The target is a DUF3168 domain-containing protein from Bacilli.

Target sequence: MQITRKQLIDLIKTAGFPVYRDLAPTDAVYPYVRYQFVDETMKRSSNGVAKYFPQYQISLFTKGVETDMYKITDILNKNKIPHSQIDGIPGSENDELVTHFFIYVRCIR

Starting minibinder sequence: RNLADEVAYVEAEVVRRDGSAPRPVFLLERREADRLAARAGADFDPFAELLARGRATIDLPGLTLNFRRLRR

A model of the two together, with the target as the first chain:
Amino acid sequence: MQITRKQLIDLIKTAGFPVYRDLAPTDAVYPYVRYQFVDETMKRSSNGVAKYFPQYQISLFTKGVETDMYKITDILNKNKIPHSQIDGIPGSENDELVTHFFIYVRCIR
Amino acid sequence: RNLADEVAYVEAEVVRRDGSAPRPVFLLERREADRLAARAGADFDPFAELLARGRATIDLPGLTLNFRRLRR
């Protein structure tokens, strides 16, 4: 299924986490989502019509585990929106584990 | 103070020790890099290291993060 950036972000918001574009505030409360533009591909048909497909990184920062990220990917899967595999990169803040889970979603514009 | 030297993002490549693909490249900001360095027990700032040496690497259990390419 093809989805715009706005439709994608509106869907992700239904998971109930705060969502920020590019940078979250320094006082953001975990868990929160951050998204950012990565790249954009173009496909041109034989009749010269170009279609543009921007890709976004969808990031969840949480003190919890991968089931927090499933709340996002379950919504995407229910709506038949393709996404990359989930990756999780552990970090530490104030001696507490903070994990960055991320996926990529290709949109249309 | 030179605010133009503040870097918003860096690219990091995830390389898993089992050699598996894919090797995702993701964008992260200074706060994220600090968390990763703290998890690794590293005493260096990955952004400063990248600026000074042109590369920076953090080793985590089961994977290596190759920091590259600064973005503003």
């Amino acid at each position: 299924m093809q989805i715009t950036r706005k439709q994608l972000i509106d869907l992700i918001k239904t998971a109930g986490f705060p969502v920020y574009r590019d940078l979250a505030p320094t006082d953001a409360v975990y868990p929160y989502v951050r998204y950012q533009f990565v790249d954009e591909t173009m496909k041109r048909s034989s009749n010269g019509v170009a279609k543009y497909f921007p890709q976004y990184q969808i990031s969840l920062f949480t003190k919890g585990v991968e089931t927090d990220m499933y709340k996002i990917t379950d919504i995407l899967n229910k709506n038949k929106i393709p996404h990359s595999q989930i990756d999780g990169i552990p970090g530490s803040e104030n001696d507490e584990l903070v994990t960055h889970f991320f996926i990529y979603v290709r949109c249309i514009r | 103070r030179n605010l133009a030297d503040e870097v918003a993002y860096v690219e990091a490549e995830v390389v898993r020790r089992d050699g598996s693909a894919p090797r995702p490249v993701f964008l992260l900001e200074r706060r994220e890099a600090d968390r990763l360095a703290a998890r690794a027990g590293a005493d260096f700032d990955p952004f400063a290291e990248l600026l000074a040496r042109g590369r920076a690497t953090i080793d985590l259990p089961g994977l290596t993060l190759n920091f590259r390419r600064l973005r503003r």

All structures and binding effects described here are computed predictions, and none is an experimental measurement.

What happens when L28E puts an acid on the binder's second strand? The candidate underperforms in silico against the parent, meaning the best design so far, here the starting sequence. Leu28 has no steady contact with the target, yet with glutamate the binder cannot be placed reliably. The contacts do not explain this, and the leucine stays.

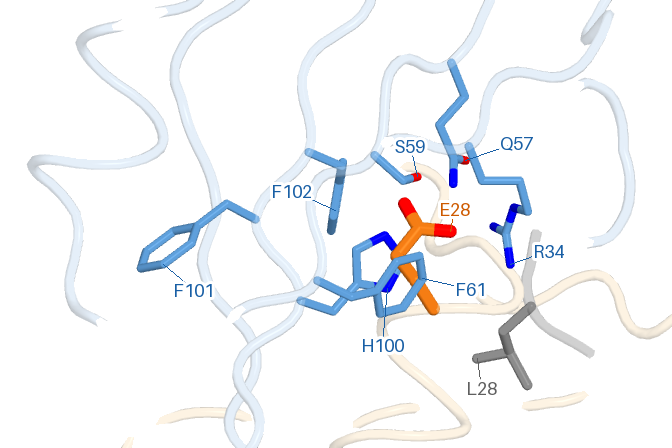
L28E overlaid on the parent's pose near target Arg34, Gln57 and Phe102, with the old side chain gray, the new one orange and target residues blue. Dashes in these pictures mark polar contacts in a single prediction; the text goes by what most predictions agree on, which may be fewer bonds.

How does R35N, in the binder's first helix, fare? It is predicted to bind more weakly and is dropped. Arg35 hydrogen-bonds to target Tyr30, forms a salt bridge with Glu93 and lies against Gly91, Ser92 and Val98. Asparagine is shorter and neutral, so it probably cannot span these partners, and the candidate's pose is uncertain.

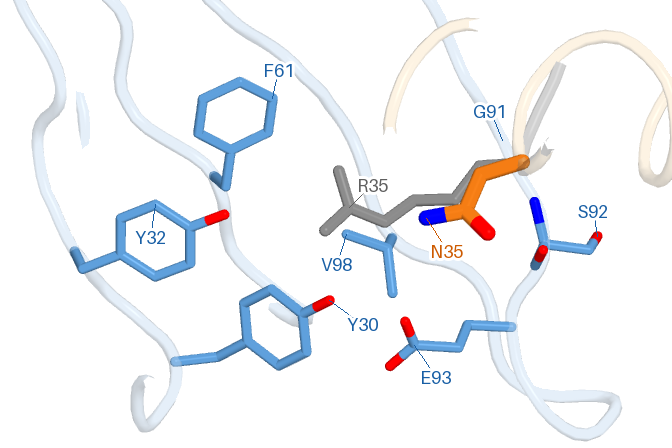
R35N overlaid on the parent's pose, with target Tyr30, Ser92, Glu93 and Val98.

What about L27V, which trades one hydrophobic residue for another on the second strand? This candidate underperforms in silico, so Leu27 remains. Its backbone hydrogen-bonds to target Arg34 and Gln57, whereas the valine version finds no dependable pose. Valine has the same backbone groups, so those bonds alone do not explain the result.

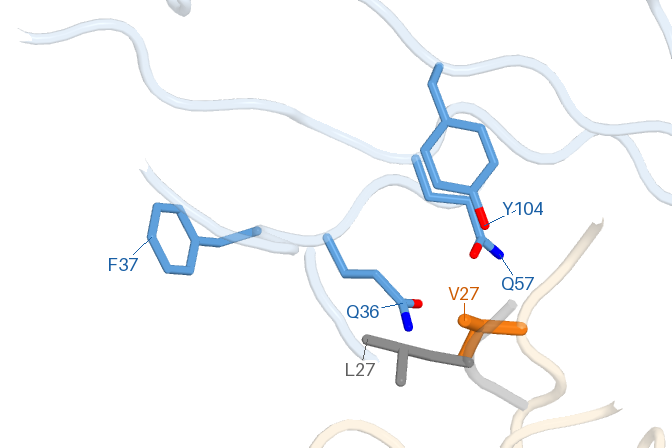
L27V overlaid on the parent's pose, with target Gln36, Phe37, Gln57 and Tyr104.

What do Y9W, P22A and E32D do together? The candidate outperforms the parent in silico, and all three swaps carry forward. On the first strand, Tyr9 touches target Asp22, while the broader Trp9 rests on Gln36, Phe37 and Val38, a more hydrophobic patch. On the second strand, Ala22 gives up only a marginal contact with target Gln85. In the helix, Asp32 keeps the salt bridge to target Arg34 and the contact with Phe61, but loses a hydrogen bond to His100. Elsewhere, binder Glu29 gains a salt bridge to target Arg34, and binder Arg16 loses one to Asp87. No single swap can take the credit.

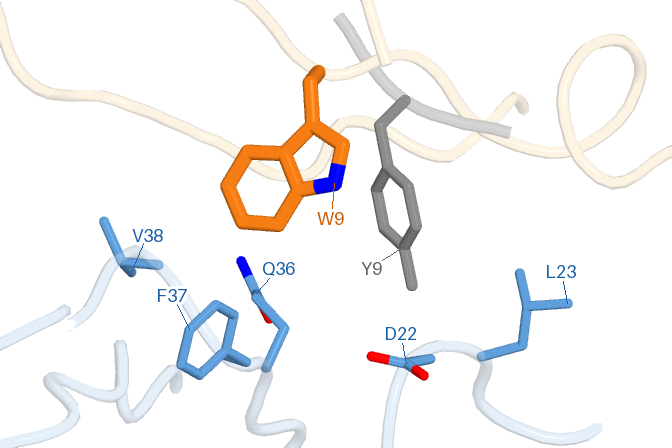
Y9W with target Asp22, Leu23, Gln36, Phe37 and Val38.

Suppose P24Y replaces a second-strand proline with tyrosine: what follows? The candidate is predicted to bind far more tightly and becomes the parent. Pro24 touches target Phe102, whereas Tyr24 lies against Phe102, Tyr104 and Asp87 and hydrogen-bonds to that aspartate. Tyrosine seems well matched to this mixed patch, offering a ring to the aromatic residues and a hydroxyl to the acid.

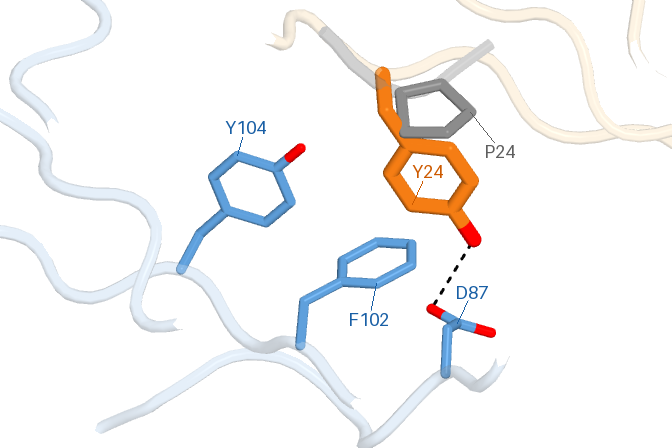
P24Y with target Asp87, Phe102 and Tyr104.

What comes of shortening a second-strand acid with E29D? It outperforms in silico and is kept. Both acids touch target Leu23 and pair with Arg34, so the differences lie elsewhere. Binder Trp9 gains target Gln36, binder Phe26 trades Gln57 for Ile89, and binder Arg31 bonds to the backbone of target Thr26. The shorter side chain may let the binder settle differently.

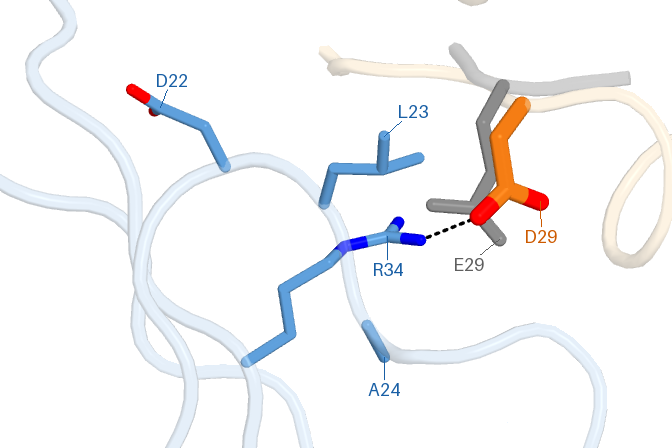
E29D with target Asp22, Leu23, Ala24 and Arg34.

How does the first helix take a new positive charge, L36K? Predicted binding is far weaker, and the swap is discarded. Leu36 only grazes target Ile89 and Pro90, but with lysine no reliable complex emerges. A charge may be costly beside these nonpolar residues, or the leucine may help support the binder's own fold.

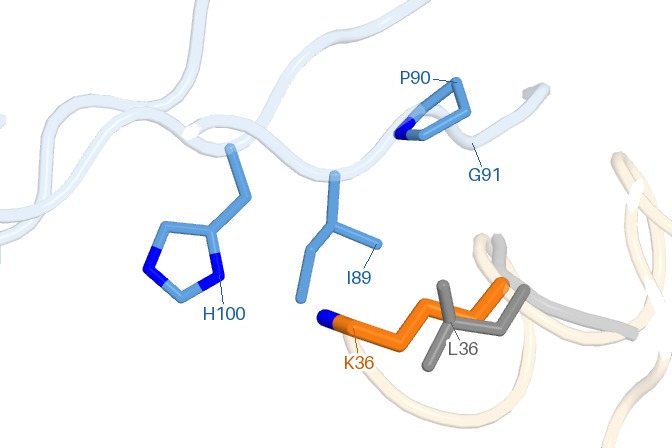
L36K overlaid on the parent's pose, with target Ile89, Pro90, Gly91 and His100.

And what of a larger residue on the fourth strand, L63Y? The candidate underperforms in silico, leaving the parent in place. Leu63 just brushes target Pro90, while tyrosine sits against both Ile89 and Pro90. However, binder Leu60 loses its own contact with Pro90, which suggests that the ring displaces a useful neighbour.

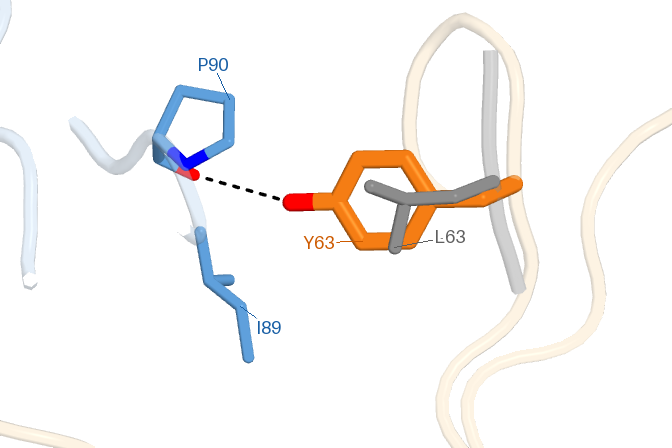
L63Y with target Ile89 and Pro90.

What if A22P, Y24P and D32E restore three starting residues? This combination is predicted to bind far more weakly and is set aside. Pro22 makes no steady contact, and Glu32 keeps target Arg34 while adding Phe61 and His100. Pro24 retains only target Tyr104, giving up Asp87 and Phe102. Losing the tyrosine is the likeliest cause, given the effect of P24Y alone, though this candidate cannot separate the three swaps.

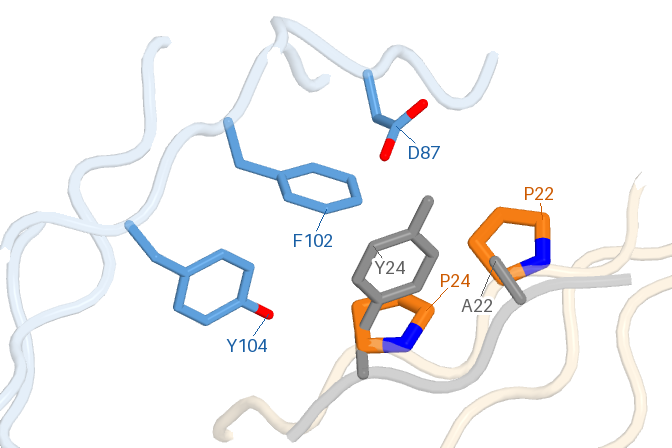
Y24P and A22P with target Asp87, Phe102 and Tyr104.

Where does removing a second-strand charge with D29T lead? It leads to tighter predicted binding and a new parent. Thr29 still touches target Leu23 but gives up the salt bridge to Arg34. Meanwhile binder Arg35 gains a salt bridge to target Glu93, and binder Arg39 reaches Leu97. Across glutamate, aspartate and threonine, a compact side chain beside Leu23 appears to matter more than a negative charge.

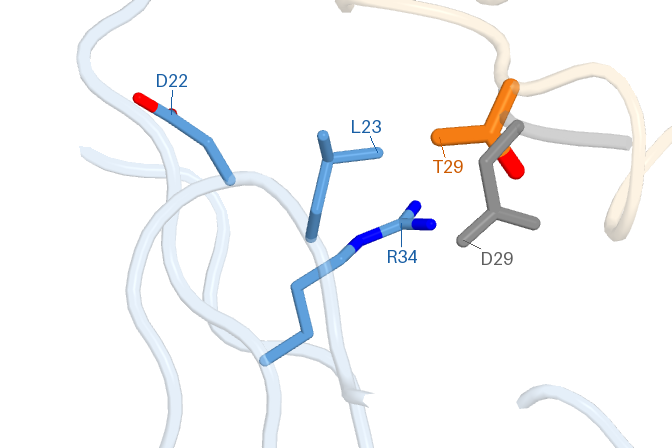
D29T with target Asp22, Leu23 and Arg34.

How does F26E, an acid for a ring on the same strand, compare? It underperforms by a wide margin in silico, so Phe26 stays. The phenylalanine rests against target Gln57, and glutamate hydrogen-bonds to it instead. But binder Tyr24 loses its hold on target Asp87, and binder Arg16 loses its bond to the Gly88 backbone. The ring may help seat the strand so that other residues meet their partners.

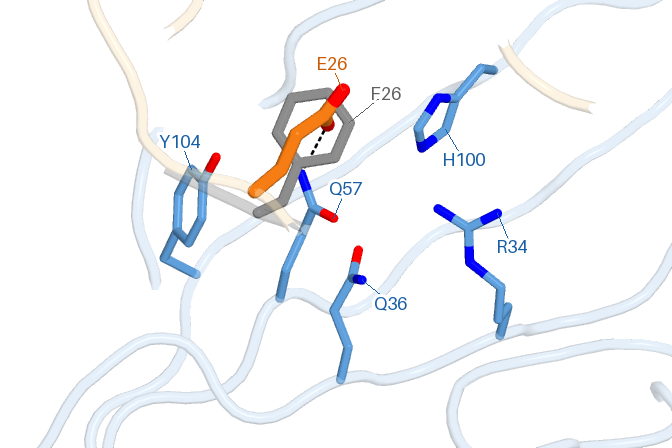
F26E with target Arg34, Gln36, Gln57, His100 and Tyr104.

What does an aromatic ring do in the helix, with L36F? Predicted binding is essentially unchanged, and the parent keeps its leucine. Phe36 makes fuller contact with target Ile89, while binder Leu60 loses target Pro90. Taken with the lysine result, this suggests that the position needs hydrophobic character but allows some latitude in shape.

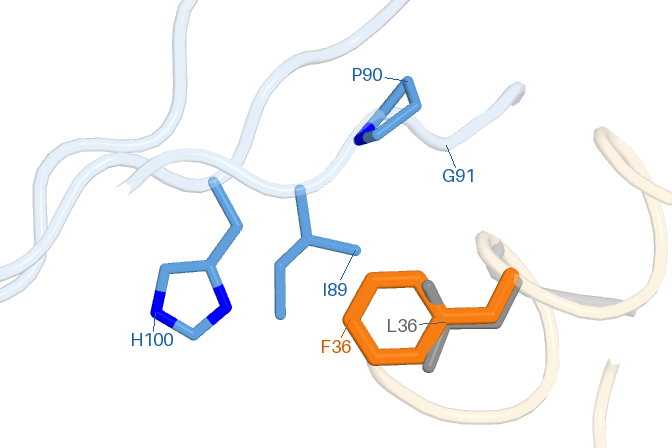
L36F with target Ile89, Pro90, Gly91 and His100.

What about lengthening a helix side chain with A38Q? The candidate performs on a par with the parent in silico and is not adopted. Ala38 touches target Ser92; glutamine also touches Glu93 and hydrogen-bonds to the backbones of Glu93, Asn94 and Asp95. These bonds may only repay the cost of shedding water and immobilizing a flexible side chain.

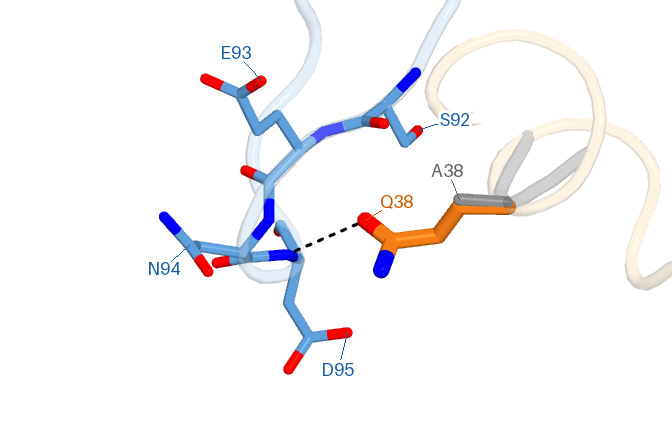
A38Q with target Ser92, Glu93, Asn94 and Asp95.

How does T57V, on the binder's third strand, turn out? It is predicted to bind about as tightly as the parent, so Thr57 remains. The swap exchanges a hydroxyl for a methyl, and neither residue makes steady contact with the target, which is consistent with the lack of effect.

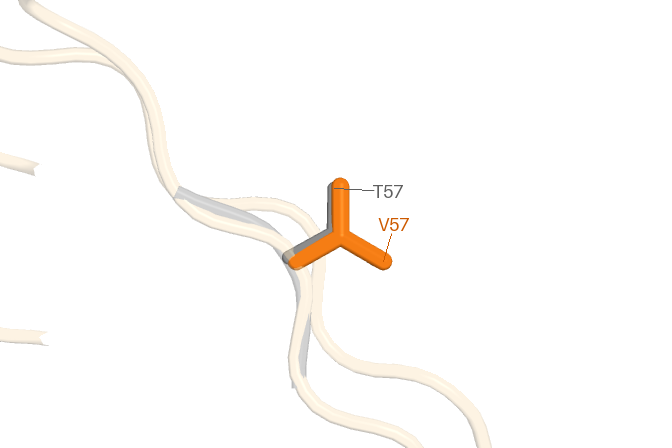
T57V, with no target residue close enough to be drawn.

What happens when Y24Q puts an amide in place of the second-strand tyrosine? The candidate is predicted to bind much more weakly and is dropped. Gln24 still hydrogen-bonds to target Asp87 and touches Phe102 and Tyr104. However, it no longer lies snugly against Asp87, and binder Arg16 loses its salt bridge to that residue. A hydrogen bond without the broad, rigid ring is apparently not enough.

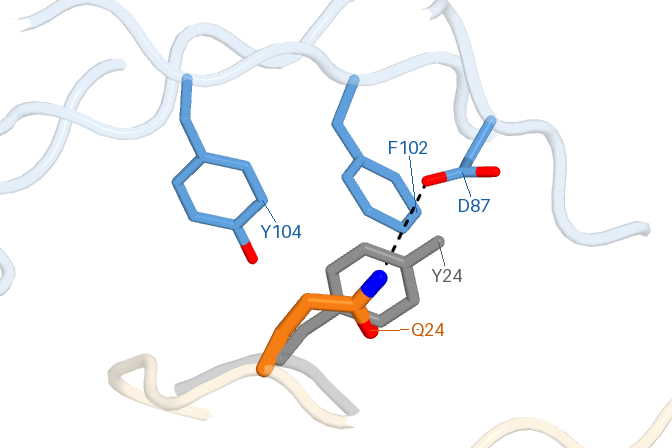
Y24Q with target Asp87, Phe102 and Tyr104.

And a flexible hydrophobic residue there, Y24M? It underperforms heavily in silico, and Tyr24 is retained. Methionine touches target Phe102 and Tyr104 but loses Asp87 altogether. Comparing proline, glutamine and methionine with tyrosine suggests that this site rewards aromatic packing and a hydrogen bond together.

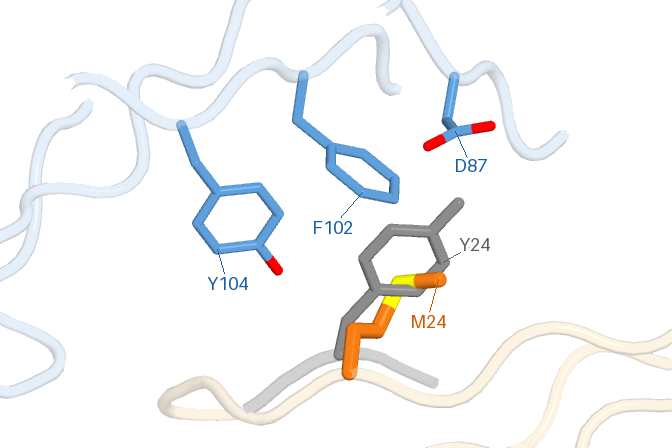
Y24M with target Asp87, Phe102 and Tyr104.

What results when D32L makes a helix acid nonpolar? Binding is predicted to be far weaker, so the aspartate stays. Asp32 forms a salt bridge with target Arg34, which leucine cannot do, and the candidate has no trustworthy pose. With position 29 now neutral, the swap probably leaves that arginine without a countercharge from the binder.

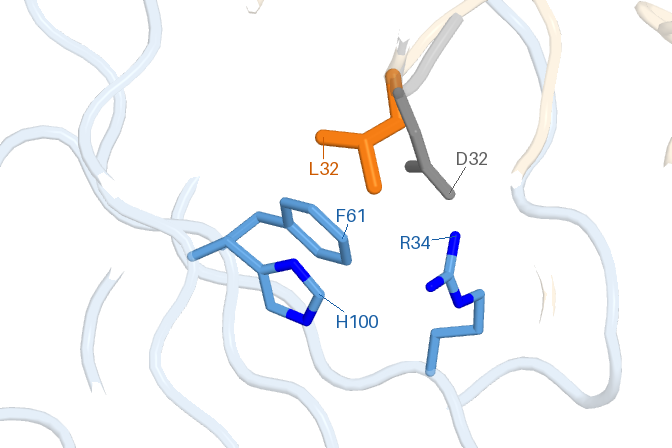
D32L overlaid on the parent's pose, with target Arg34, Phe61 and His100.

The best design overall carries Y9W, P22A, P24Y, E29T and E32D. It is predicted to bind far more tightly than the starting design, and its interface is modelled with confidence.

Final sequence: RNLADEVAWVEAEVVRRDGSAARYVFLLTRRDADRLAARAGADFDPFAELLARGRATIDLPGLTLNFRRLRR

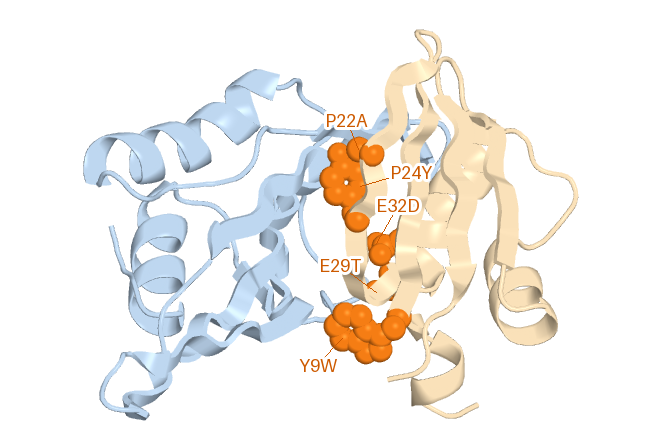
The whole final complex, with the target pale blue, the binder pale orange and side chains that differ from the start as orange spheres.

So what does this target want from a binder? The predictions favor a second strand whose backbone bonds to target Tyr104 and Gln36 through Val25 and Leu27. The clearest side-chain preference is tyrosine at binder position 24, spanning target Asp87, Phe102 and Tyr104. On that strand they also favor phenylalanine at 26, leucines at 27 and 28, and a compact threonine at 29.

In the binder's helix, the predictions favor an acid at 32 facing target Arg34, arginine at 35 reaching target Tyr30 and Glu93, and a hydrophobic residue at 36. Binder Trp9 rests on target Val38, though its contribution is never isolated. Binder Arg16, Arg31, Arg39, Leu60 and Leu65 add contacts but are untested.

The predictions argue against acids at 26 or 28, valine at 27, lysine at 36, tyrosine at 63, and removing the charge at 32 or 35. Nor do they reward extra contacts as such: a new contact has to be weighed against what neighbouring residues give up.